The target is a Skp1-related protein from Ascaridoidea.

Target sequence: MNNAEGSRMVALRSSDGMTLLATRGAMRLSNTINMMLENLGIDCDGVTEKEIGPVPLSELDAFSLRKVIEWCEHHHSDMECDKNSANKSSSYEDFSDWDKHFLDVTNEELIRIVNAANFLDIDALMQMLAIKVAGMITGKKVEEVRAMFGIVNDFTPEEEEQIRLETAWVEDPAN

Starting minibinder sequence: MSREAARAAFRRLAERNPQRRSFYEALAALEPFDSDVIVRIALFAADDVSLRLEVFREAEASR

The two are predicted to dock like this:
């Protein structure tokens, strides 16, 4: 039985300074958290405290971290009962009502959730998010995808230069 | 893999598959996402097995 380990709390520190709590069981879905705690020796023998952390996550803001924790707390129970449930969905229409509600976010919010799930390496969540985004871009032109994900002229000149360099193959500056 | 490597792989795929050029160009427009995310999205957006294999091979070659 691993219920005692699953009821321990993990404190996670967001990039904007918020400390959020998640059960250790829910965070088992994150390979990144598992590796961090394993490498520090916190997740195994000799750890007696009920609360682990805080684990600094300087890449993730509080919003995206809350969303990922919400997903993991919901799906942690599913993983204990059905280890393959997250892998059986192949399209958005197959998602549960809870998952569809979870994904009812703005495109900007979706970007932040996707990047957080990828950083935390939560495979089942990434598969679900990849299916969502793939459906959104299928059949779209570059201009439509850029508009969908908020690539507009409200960047600073330095941010625009960084984006230009990262997309140079798409838009050749010498042309 | 880096964003630059992922985008180079998608450019190579666009050059080899002109009929799917807009698909690979859409992937390049996913600037806010990390390269691993873009690869996963590409795999799910591709309805053609041969296209999925090309994306997978290009991602491995970029490592």
């Amino acid at each position: 039985m691993n219920n005692a380990e699953g009821s321990r709390m993990v404190a996670l520190r967001s990039s904007d300074g918020m400390t959020l709590l998640a059960t250790r069981g829910a965070m088992r879905l994150s390979n990144t958290i598992n590796m961090m705690l394993e490498n520090l020796g916190i997740d195994c023998d000799g750890v007696t405290e009920k609360e682990i952390g805080p684990v600094p996550l300087s890449e993730l803001d509080a919003f995206s971290l809350r969303k990922v924790i919400e997903w993991c707390e919901h799906h942690h129970s599913d993983m204990e009962c059905d280890k393959n449930s997250a892998n059986k969905s192949s399209s958005y229409e197959d998602f549960s009502d809870w998952d569809k509600h979870f994904l009812d976010v703005t495109n900007e919010e979706l970007i932040r959730i996707v990047n957080a799930a990828n950083f935390l390496d939560i495979d089942a969540l990434m598969q679900m998010l990849a299916i969502k985004v793939a459906g959104m871009i299928t059949g779209k032109k570059v201009e439509e995808v850029r508009a969908m994900f908020g690539i507009v002229n409200d960047f600073t000149p330095e941010e625009e230069e960084q984006i230009r360099l990262e997309t140079a193959w798409v838009e050749d500056p010498a042309n | 893999m880096s964003r630059e490597a992922a985008r180079a792989a998608f450019r190579r795929l666009a050059e080899r598959n002109p009929q799917r050029r807009s698909f690979y160009e859409a992937l390049a427009a996913l600037e806010p996402f990390d390269s691993d995310v873009i690869v996963r999205i590409a795999l799910f957006a591709a309805d053609d097995v041969s296209l999925r294999l090309e994306v997978f091979r290009e991602a491995e070659a970029s490592r």

All structures and binding effects described here are predicted by computation, and none has been measured in a laboratory.

## Trial 1: Glu31Ser

Each trial mutates the parent, the best binder so far. Glu31, in a binder loop, forms a salt bridge with the target's Arg146. Does Glu31Ser weaken binding?

No, predicted binding looks unaffected, and the parent stays. Serine loses the bridge and only grazes the target's Asp154 and Phe155. Meanwhile the binder's Arg7 gains packing on Phe155 and a salt bridge with the target's Glu159, which may offset the loss.

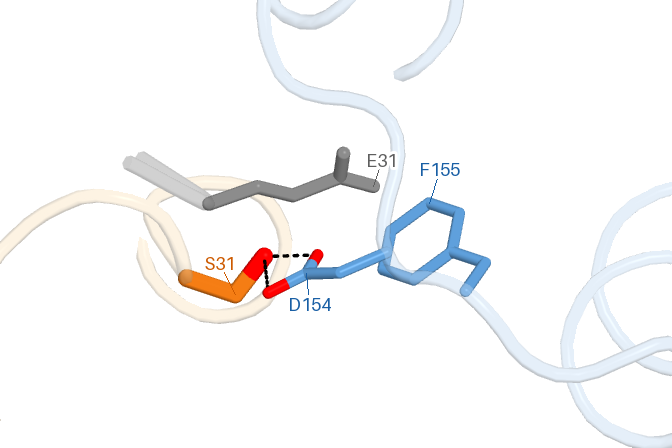
Glu31Ser near the target's Asp154 and Phe155, with the old side chain in gray, the new one in orange and target residues in blue. Here and below, any dashes link polar atoms that lie close in one sampled model; the discussion ignores those that don't recur across predictions.

## Trial 2: Arg40Lys

Arg40, in the binder's third helix, forms a salt bridge with the target's Asp123 and lies against its Met126. Which binds more strongly, Arg40Lys or the parent?

The variant is predicted to be far stronger and becomes the parent. Lysine gives up those contacts and hydrogen-bonds to the target's Asn118, as the binder's Asp36 now does too. The charge is the same, so the slimmer side chain may simply let this helix sit better beside Asn118.

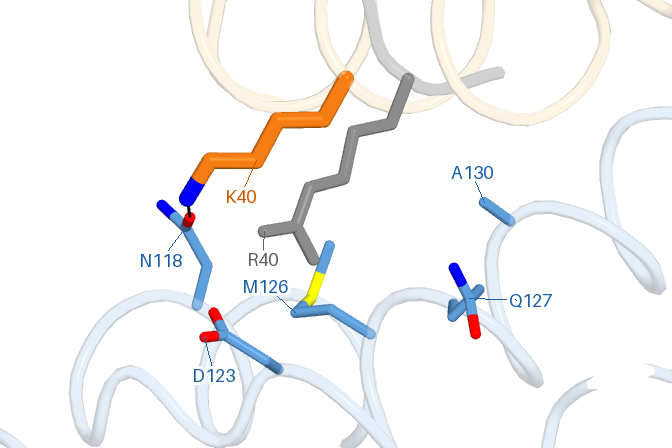
Arg40Lys with the target's Asn118, Asp123 and Met126.

## Trial 3: Pro32Ile and Phe44Tyr

The binder's loop residue Pro32 rests on the target's Ile111 and Phe149, while Phe44, in the third helix, covers the target's Gln127 and Ala130. Do Pro32Ile and Phe44Tyr together increase binding, decrease it or leave it unchanged?

Predicted binding increases, and both mutations are carried forward. Ile32 keeps Ile111 but not Phe149, and Tyr44 adds Met126 to the old ring's partners. The binder's Leu30, Phe33 and Ile41 lose touch with the target's Ile137, Phe149 and Ala134, respectively. A less constrained loop or the tyrosine's longer reach could help, but neither mutation is tested alone.

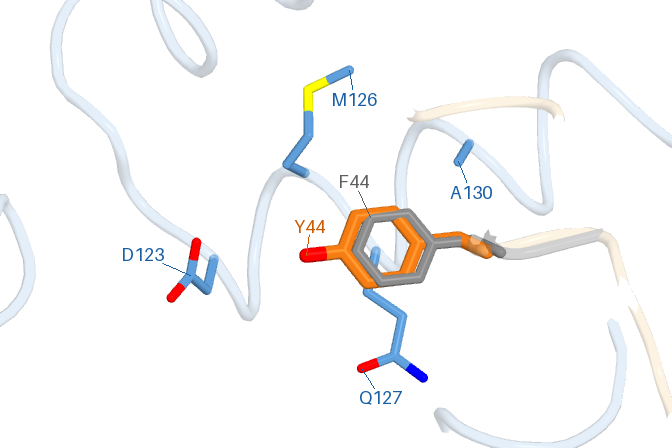
Phe44Tyr with the target's Met126, Gln127 and Ala130.

## Trial 4: Leu30Met and Ile41Met

Leu30, in the binder's loop, packs against the target's Val145 and Phe149, and Ile41, in the third helix, against the target's Ala130 and Val133. How would Leu30Met with Ile41Met change engagement with the target?

Predicted engagement is far weaker, and both mutations are dropped. The variant has no reliable placement on the target. Methionine is hydrophobic but unbranched and flexible, so shape may matter as well as hydrophobicity, though the loss cannot be assigned to either position.

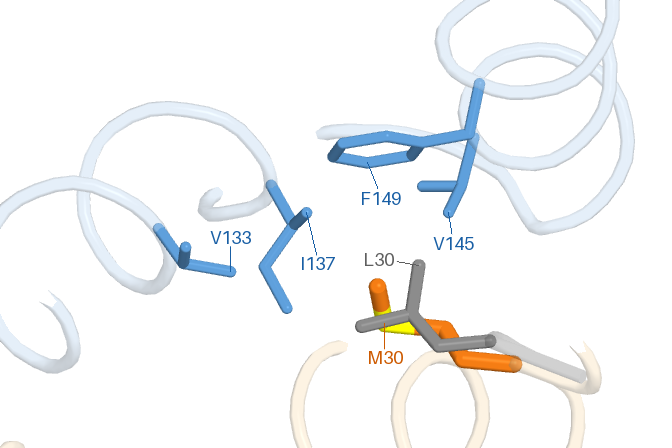
Leu30Met, placed on the parent's pose, with the target's Val133, Ile137, Val145 and Phe149.

## Trial 5: Ala26Leu

Ala26, in the binder's second helix, sits against the target's Ile137. Is Ala26Leu bad news for binding?

Yes, predicted binding falls sharply, and the parent stays. Leucine keeps Ile137 and also reaches the target's Lys140, Val142 and Val145, while the binder's Ala29 loses Val142. The extra bulk probably disturbs a close fit, so touching more of the target need not be an advantage.

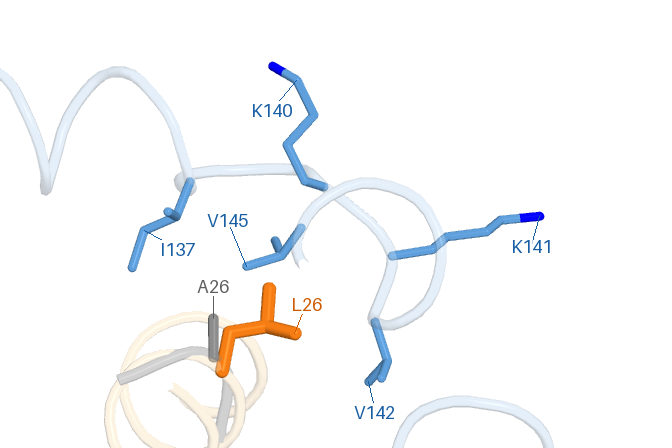
Ala26Leu with the target's Ile137, Lys140, Val142 and Val145.

## Trial 6: Phe23Leu and Leu30Ile

Phe23, in the binder's second helix, covers the target's Ala134 and Ile137, and the loop's Leu30 meets the target's Val145 and Phe149. Do Phe23Leu and Leu30Ile together weaken binding?

Yes, predicted binding is much weaker, and neither is kept. Leu23 retains the ring's partners, but Ile30 holds only Val145. The binder's Ser22 gains a hydrogen bond to the backbone of the target's Gly139. Losing the broad ring at 23, the reach to Phe149 at 30, or both could be responsible.

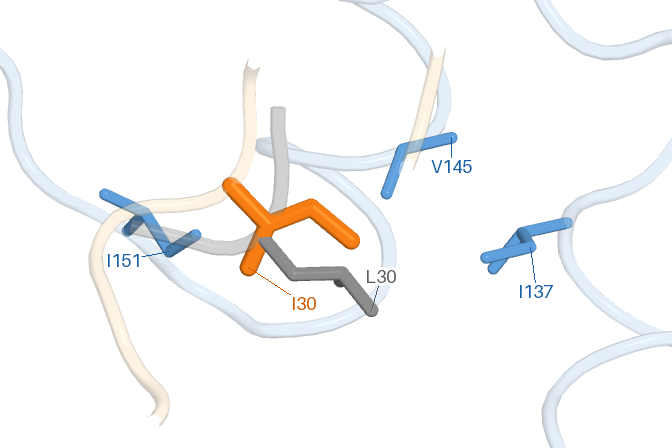
Leu30Ile with the target's Ile137, Val145 and Ile151.

## Trial 7: Glu31Ser

The parent has changed since the first trial, but its Glu31 still pairs with the target's Arg146. Which binds more strongly now, Glu31Ser or the parent?

They look equivalent in the prediction, so the parent stays. Serine only brushes the target's Ile151, Val152 and Asp154. The binder's Arg7 gains salt bridges to the target's Asp154 and Glu159 and packs on its Phe155, while the binder's Ala29 and Tyr44 lose Val142 and Met126, respectively. Again the Arg146 bridge seems replaceable.

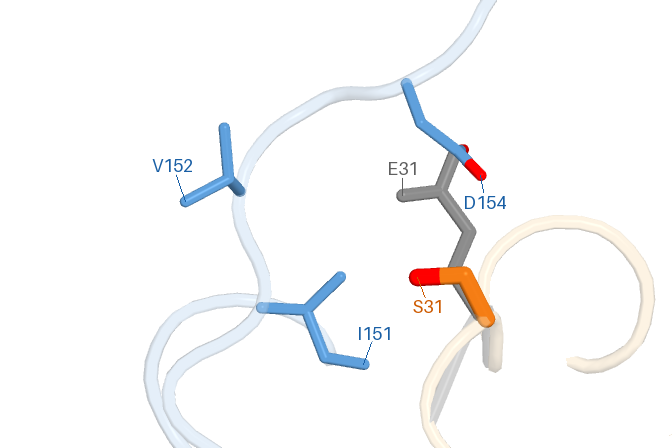
Glu31Ser near the target's Ile151, Val152 and Asp154.

## Trial 8: Val37Ala

Val37, in the binder's third helix, leans on the target's Asn118. Does Val37Ala increase binding, decrease it or leave it unchanged?

Predicted binding decreases greatly, and valine stays. No dependable pose emerges for the variant. Alanine lacks valine's branching methyl groups and probably leaves a gap where the helix meets the target. Even a polar residue such as asparagine can offer a surface for packing.

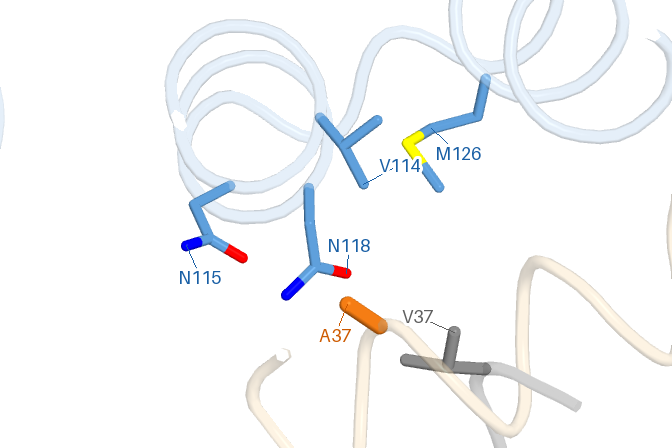
Val37Ala with the target's Val114, Asn115, Asn118 and Met126.

## Trial 9: Ala26Gly

The binder's Ala26 presents a methyl group to the target's Ile137. How would Ala26Gly change engagement?

Predicted engagement weakens, and the mutation is dropped. Glycine hardly reaches the target's Ile137 and Val145. The binder's Ala29 trades Val142 for Val145, and its Leu30 picks up Ile137. Glycine removes the packing group and tends to destabilize helices. Taken with the leucine result, this suggests a space suited to about one methyl.

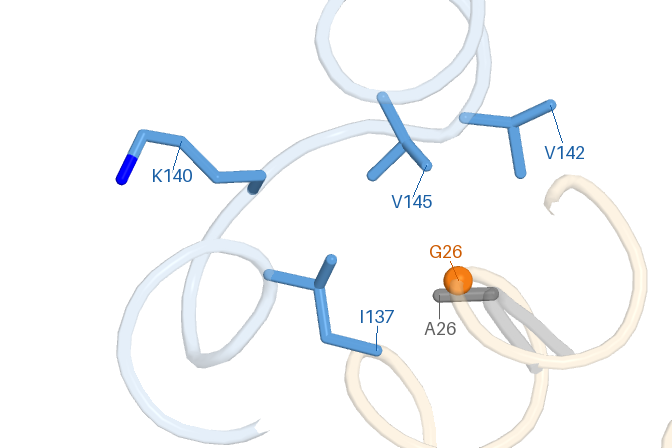
Ala26Gly with the target's Ile137, Lys140, Val142 and Val145.

## Trial 10: Glu58Val

Glu58, in the binder's fourth helix, has no lasting contact with the target. Is Glu58Val bad news for binding?

Yes, predicted binding is weaker, and glutamate stays. Valine makes no lasting contact either, but the binder shifts. Its Phe23 leaves the target's Ala134 and Ile137, and its Leu27 also leaves Ile137, while Ala29 gains Val145 and Leu30 gains Ile137. The effect seems indirect, perhaps because valine suits a helix less well than glutamate.

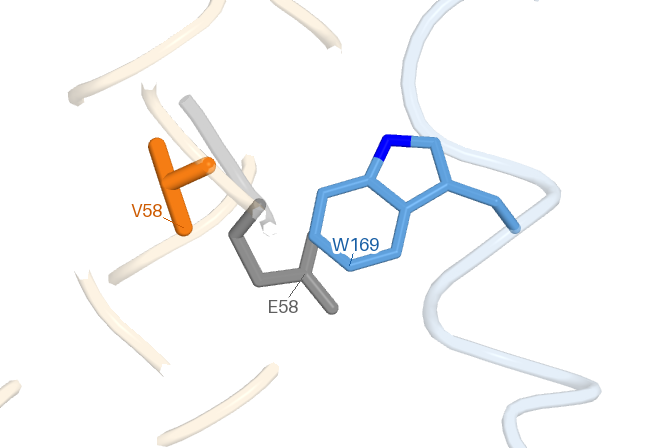
Glu58Val with the target's Trp169.

## Trial 11: Ile41Ala

The binder's Ile41 lies against the target's Ala130 and Val133. Does Ile41Ala weaken binding?

Yes, the predicted loss is large, and the parent stays. The variant cannot be placed on the target with confidence. Because the target's residues here are small and nonpolar, the binder probably has to supply the bulk, and alanine would leave a cavity.

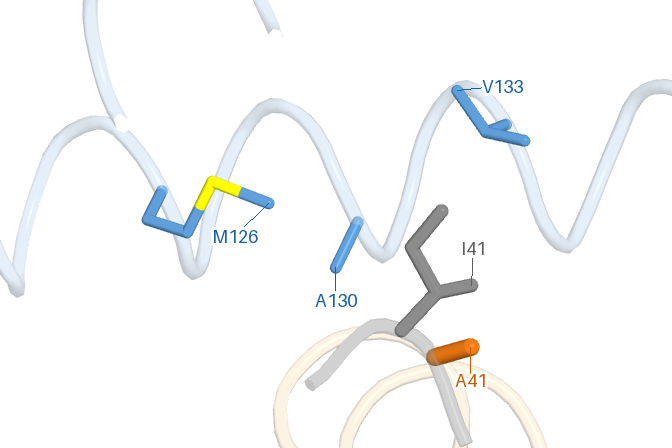
Ile41Ala, placed on the parent's pose, with the target's Met126, Ala130 and Val133.

## Trial 12: Ala26Ser

The binder's Ala26 makes a nonpolar contact with the target's Ile137. Which binds more strongly, Ala26Ser or the parent?

The parent is predicted to bind far more strongly and is retained. Serine still touches Ile137 and adds a hydrogen bond to the backbone of the target's Lys140. That bond may not repay the cost of taking a hydroxyl out of water into a snug, largely nonpolar spot. Alanine outperforms larger, smaller and more polar replacements.

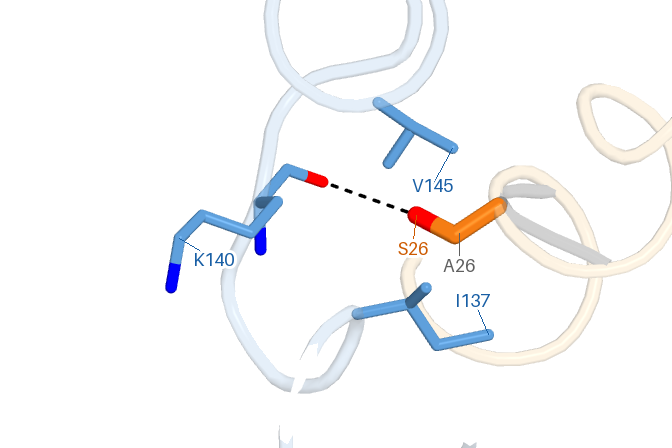
Ala26Ser with the target's Ile137, Lys140 and Val145.

## Trial 13: Phe33Tyr

Phe33, in the binder's loop, nestles against the target's Ile111 and Val114. Does Phe33Tyr increase binding, decrease it or leave it unchanged?

Predicted binding decreases steeply, and phenylalanine stays. The variant finds no convincing pose. Tyrosine adds only a hydroxyl, which may lack both room and a hydrogen-bond partner on this hydrophobic patch. The same substitution was accepted at position 44 alongside Pro32Ile, so its effect appears to depend on the surroundings.

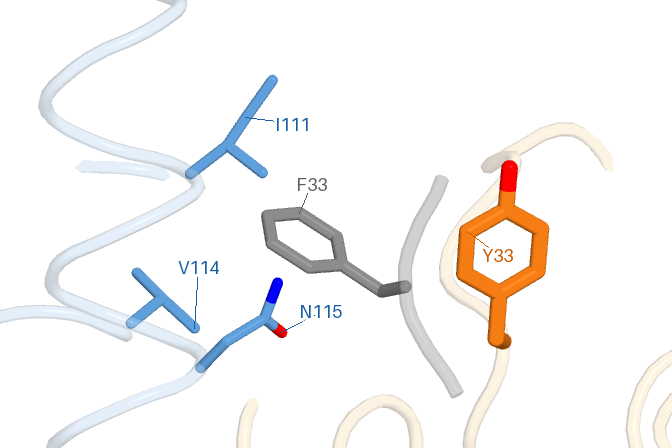
Phe33Tyr, placed on the parent's pose, with the target's Ile111, Val114 and Asn115.

## Trial 14: Phe23Ile

The ring of the binder's Phe23 spans the target's Ala134 and Ile137. How would Phe23Ile change engagement?

Predicted engagement becomes much weaker, and the mutation is dropped. Isoleucine keeps Ile137 but misses Ala134, although the binder's Ala29 gains the target's Val145 and Leu30 gains its Val133 and Ile137. A broad ring probably covers this surface better than a smaller aliphatic side chain, which also fits the earlier double mutant containing Phe23Leu.

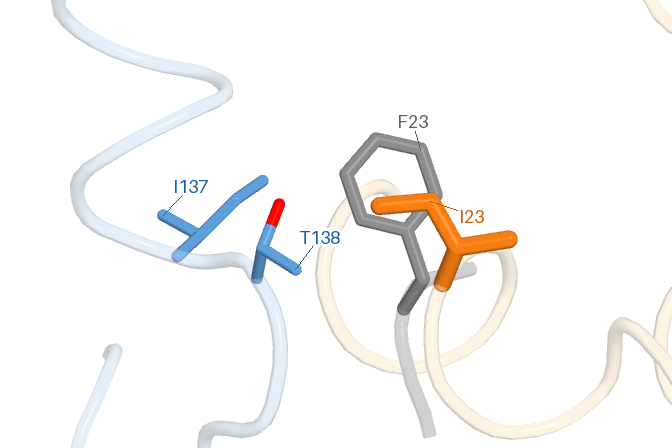
Phe23Ile with the target's Ile137 and Thr138.

## Trial 15: Ile41His

The binder's Ile41 offers a branched hydrocarbon to the target's Ala130 and Val133. Is Ile41His bad news for binding?

Yes, predicted binding is far weaker, with no trustworthy pose, and isoleucine stays. Histidine has bulk, but its flat, polar ring needs hydrogen-bond partners that these side chains cannot provide. Together with the alanine result, this suggests that the position needs both size and nonpolar character.

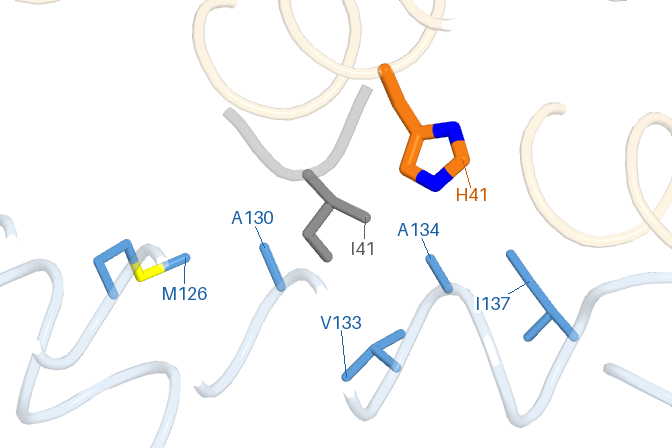
Ile41His, placed on the parent's pose, with the target's Met126, Ala130, Val133, Ala134 and Ile137.

## Trial 16: Leu27Ser

Leu27, in the binder's second helix, presses on the target's Ile137. Does Leu27Ser weaken binding?

Yes, predicted binding drops heavily, and the parent stays. Where the variant would sit on the target is unclear. A small, polar serine probably breaks up the hydrophobic cluster that the binder's Phe23, Ala26 and Leu27 form around Ile137.

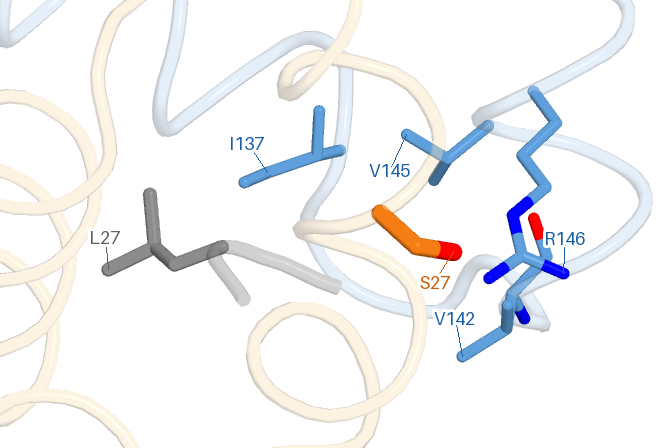
Leu27Ser, placed on the parent's pose, with the target's Ile137, Val142, Val145 and Arg146.

## Trial 17: Leu51Glu

Leu51, in the binder's fourth helix, makes no consistent contact with the target. Which binds more strongly, Leu51Glu or the parent?

The variant is predicted to be stronger and becomes the parent. Glutamate also stays off the target, while the binder's Ala29 gains the target's Val145 and Leu30 gains its Ile137. Those same gains appear in weaker variants, so the contacts do not explain the result. A charged side chain may suit the binder's own surface better here.

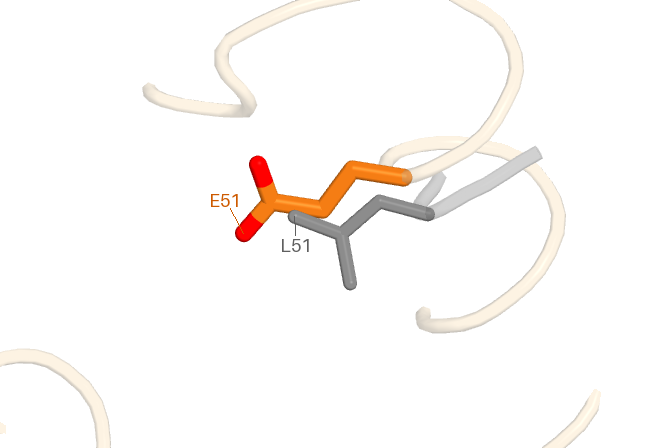
Leu51Glu, with no target residue close enough to be drawn.

## Trial 18: Val37Ile

The binder's Val37 rests on the target's Asn118. Does Val37Ile increase binding, decrease it or leave it unchanged?

Predicted binding is about unchanged, so valine stays. Isoleucine keeps Asn118 and extends to the target's Val114 and Asn115. Given the alanine result, valine seems to supply enough branched bulk already, and an extra carbon fits without clear benefit.

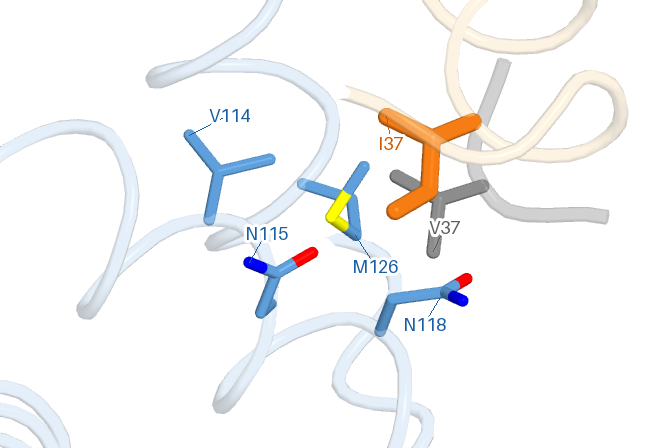
Val37Ile with the target's Val114, Asn115, Asn118 and Met126.

## What the target wants

The best design overall carries Pro32Ile, Arg40Lys, Phe44Tyr and Leu51Glu. It has a confidently modelled interface and is predicted to bind far better than the starting design.

Final sequence: MSREAARAAFRRLAERNPQRRSFYEALAALEIFDSDVIVKIALYAADDVSERLEVFREAEASR

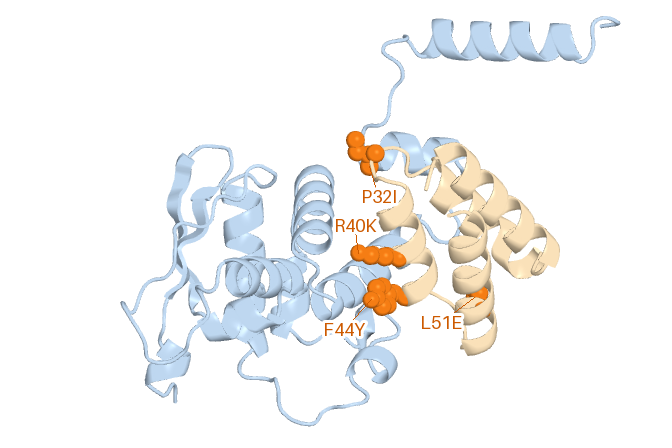
The final complex, with the target in pale blue, the binder in pale orange and the side chains that differ from the start as orange spheres.

The predictions favor a closely fitted, mostly hydrophobic face. Around the target's Ile137, they favor the binder's aromatic Phe23, small nonpolar Ala26 and larger aliphatic Leu27. The binder's Ala29 and Leu30 extend this patch toward the target's Val142, Val145 and Phe149, though neither is mutated alone. In the loop, Phe33 offers a plain ring to the target's Ile111 and Val114.

On the binder's third helix, the predictions favor valine or isoleucine at 37 and lysine over arginine at 40, both against the target's Asn118, and isoleucine at 41 against Ala130 and Val133. Ile32 and Tyr44 are supported only as a pair. Glu31's salt bridge appears replaceable, while glutamate is preferred at 51 and 58, away from steady target contact.

The predictions disfavor shrinking binder positions 23, 27, 37 or 41, changing the size of 26, and putting polar groups at 26, 27, 33 or 41. Extra contacts alone are a poor guide, and the size and polarity of each side chain appear to matter more.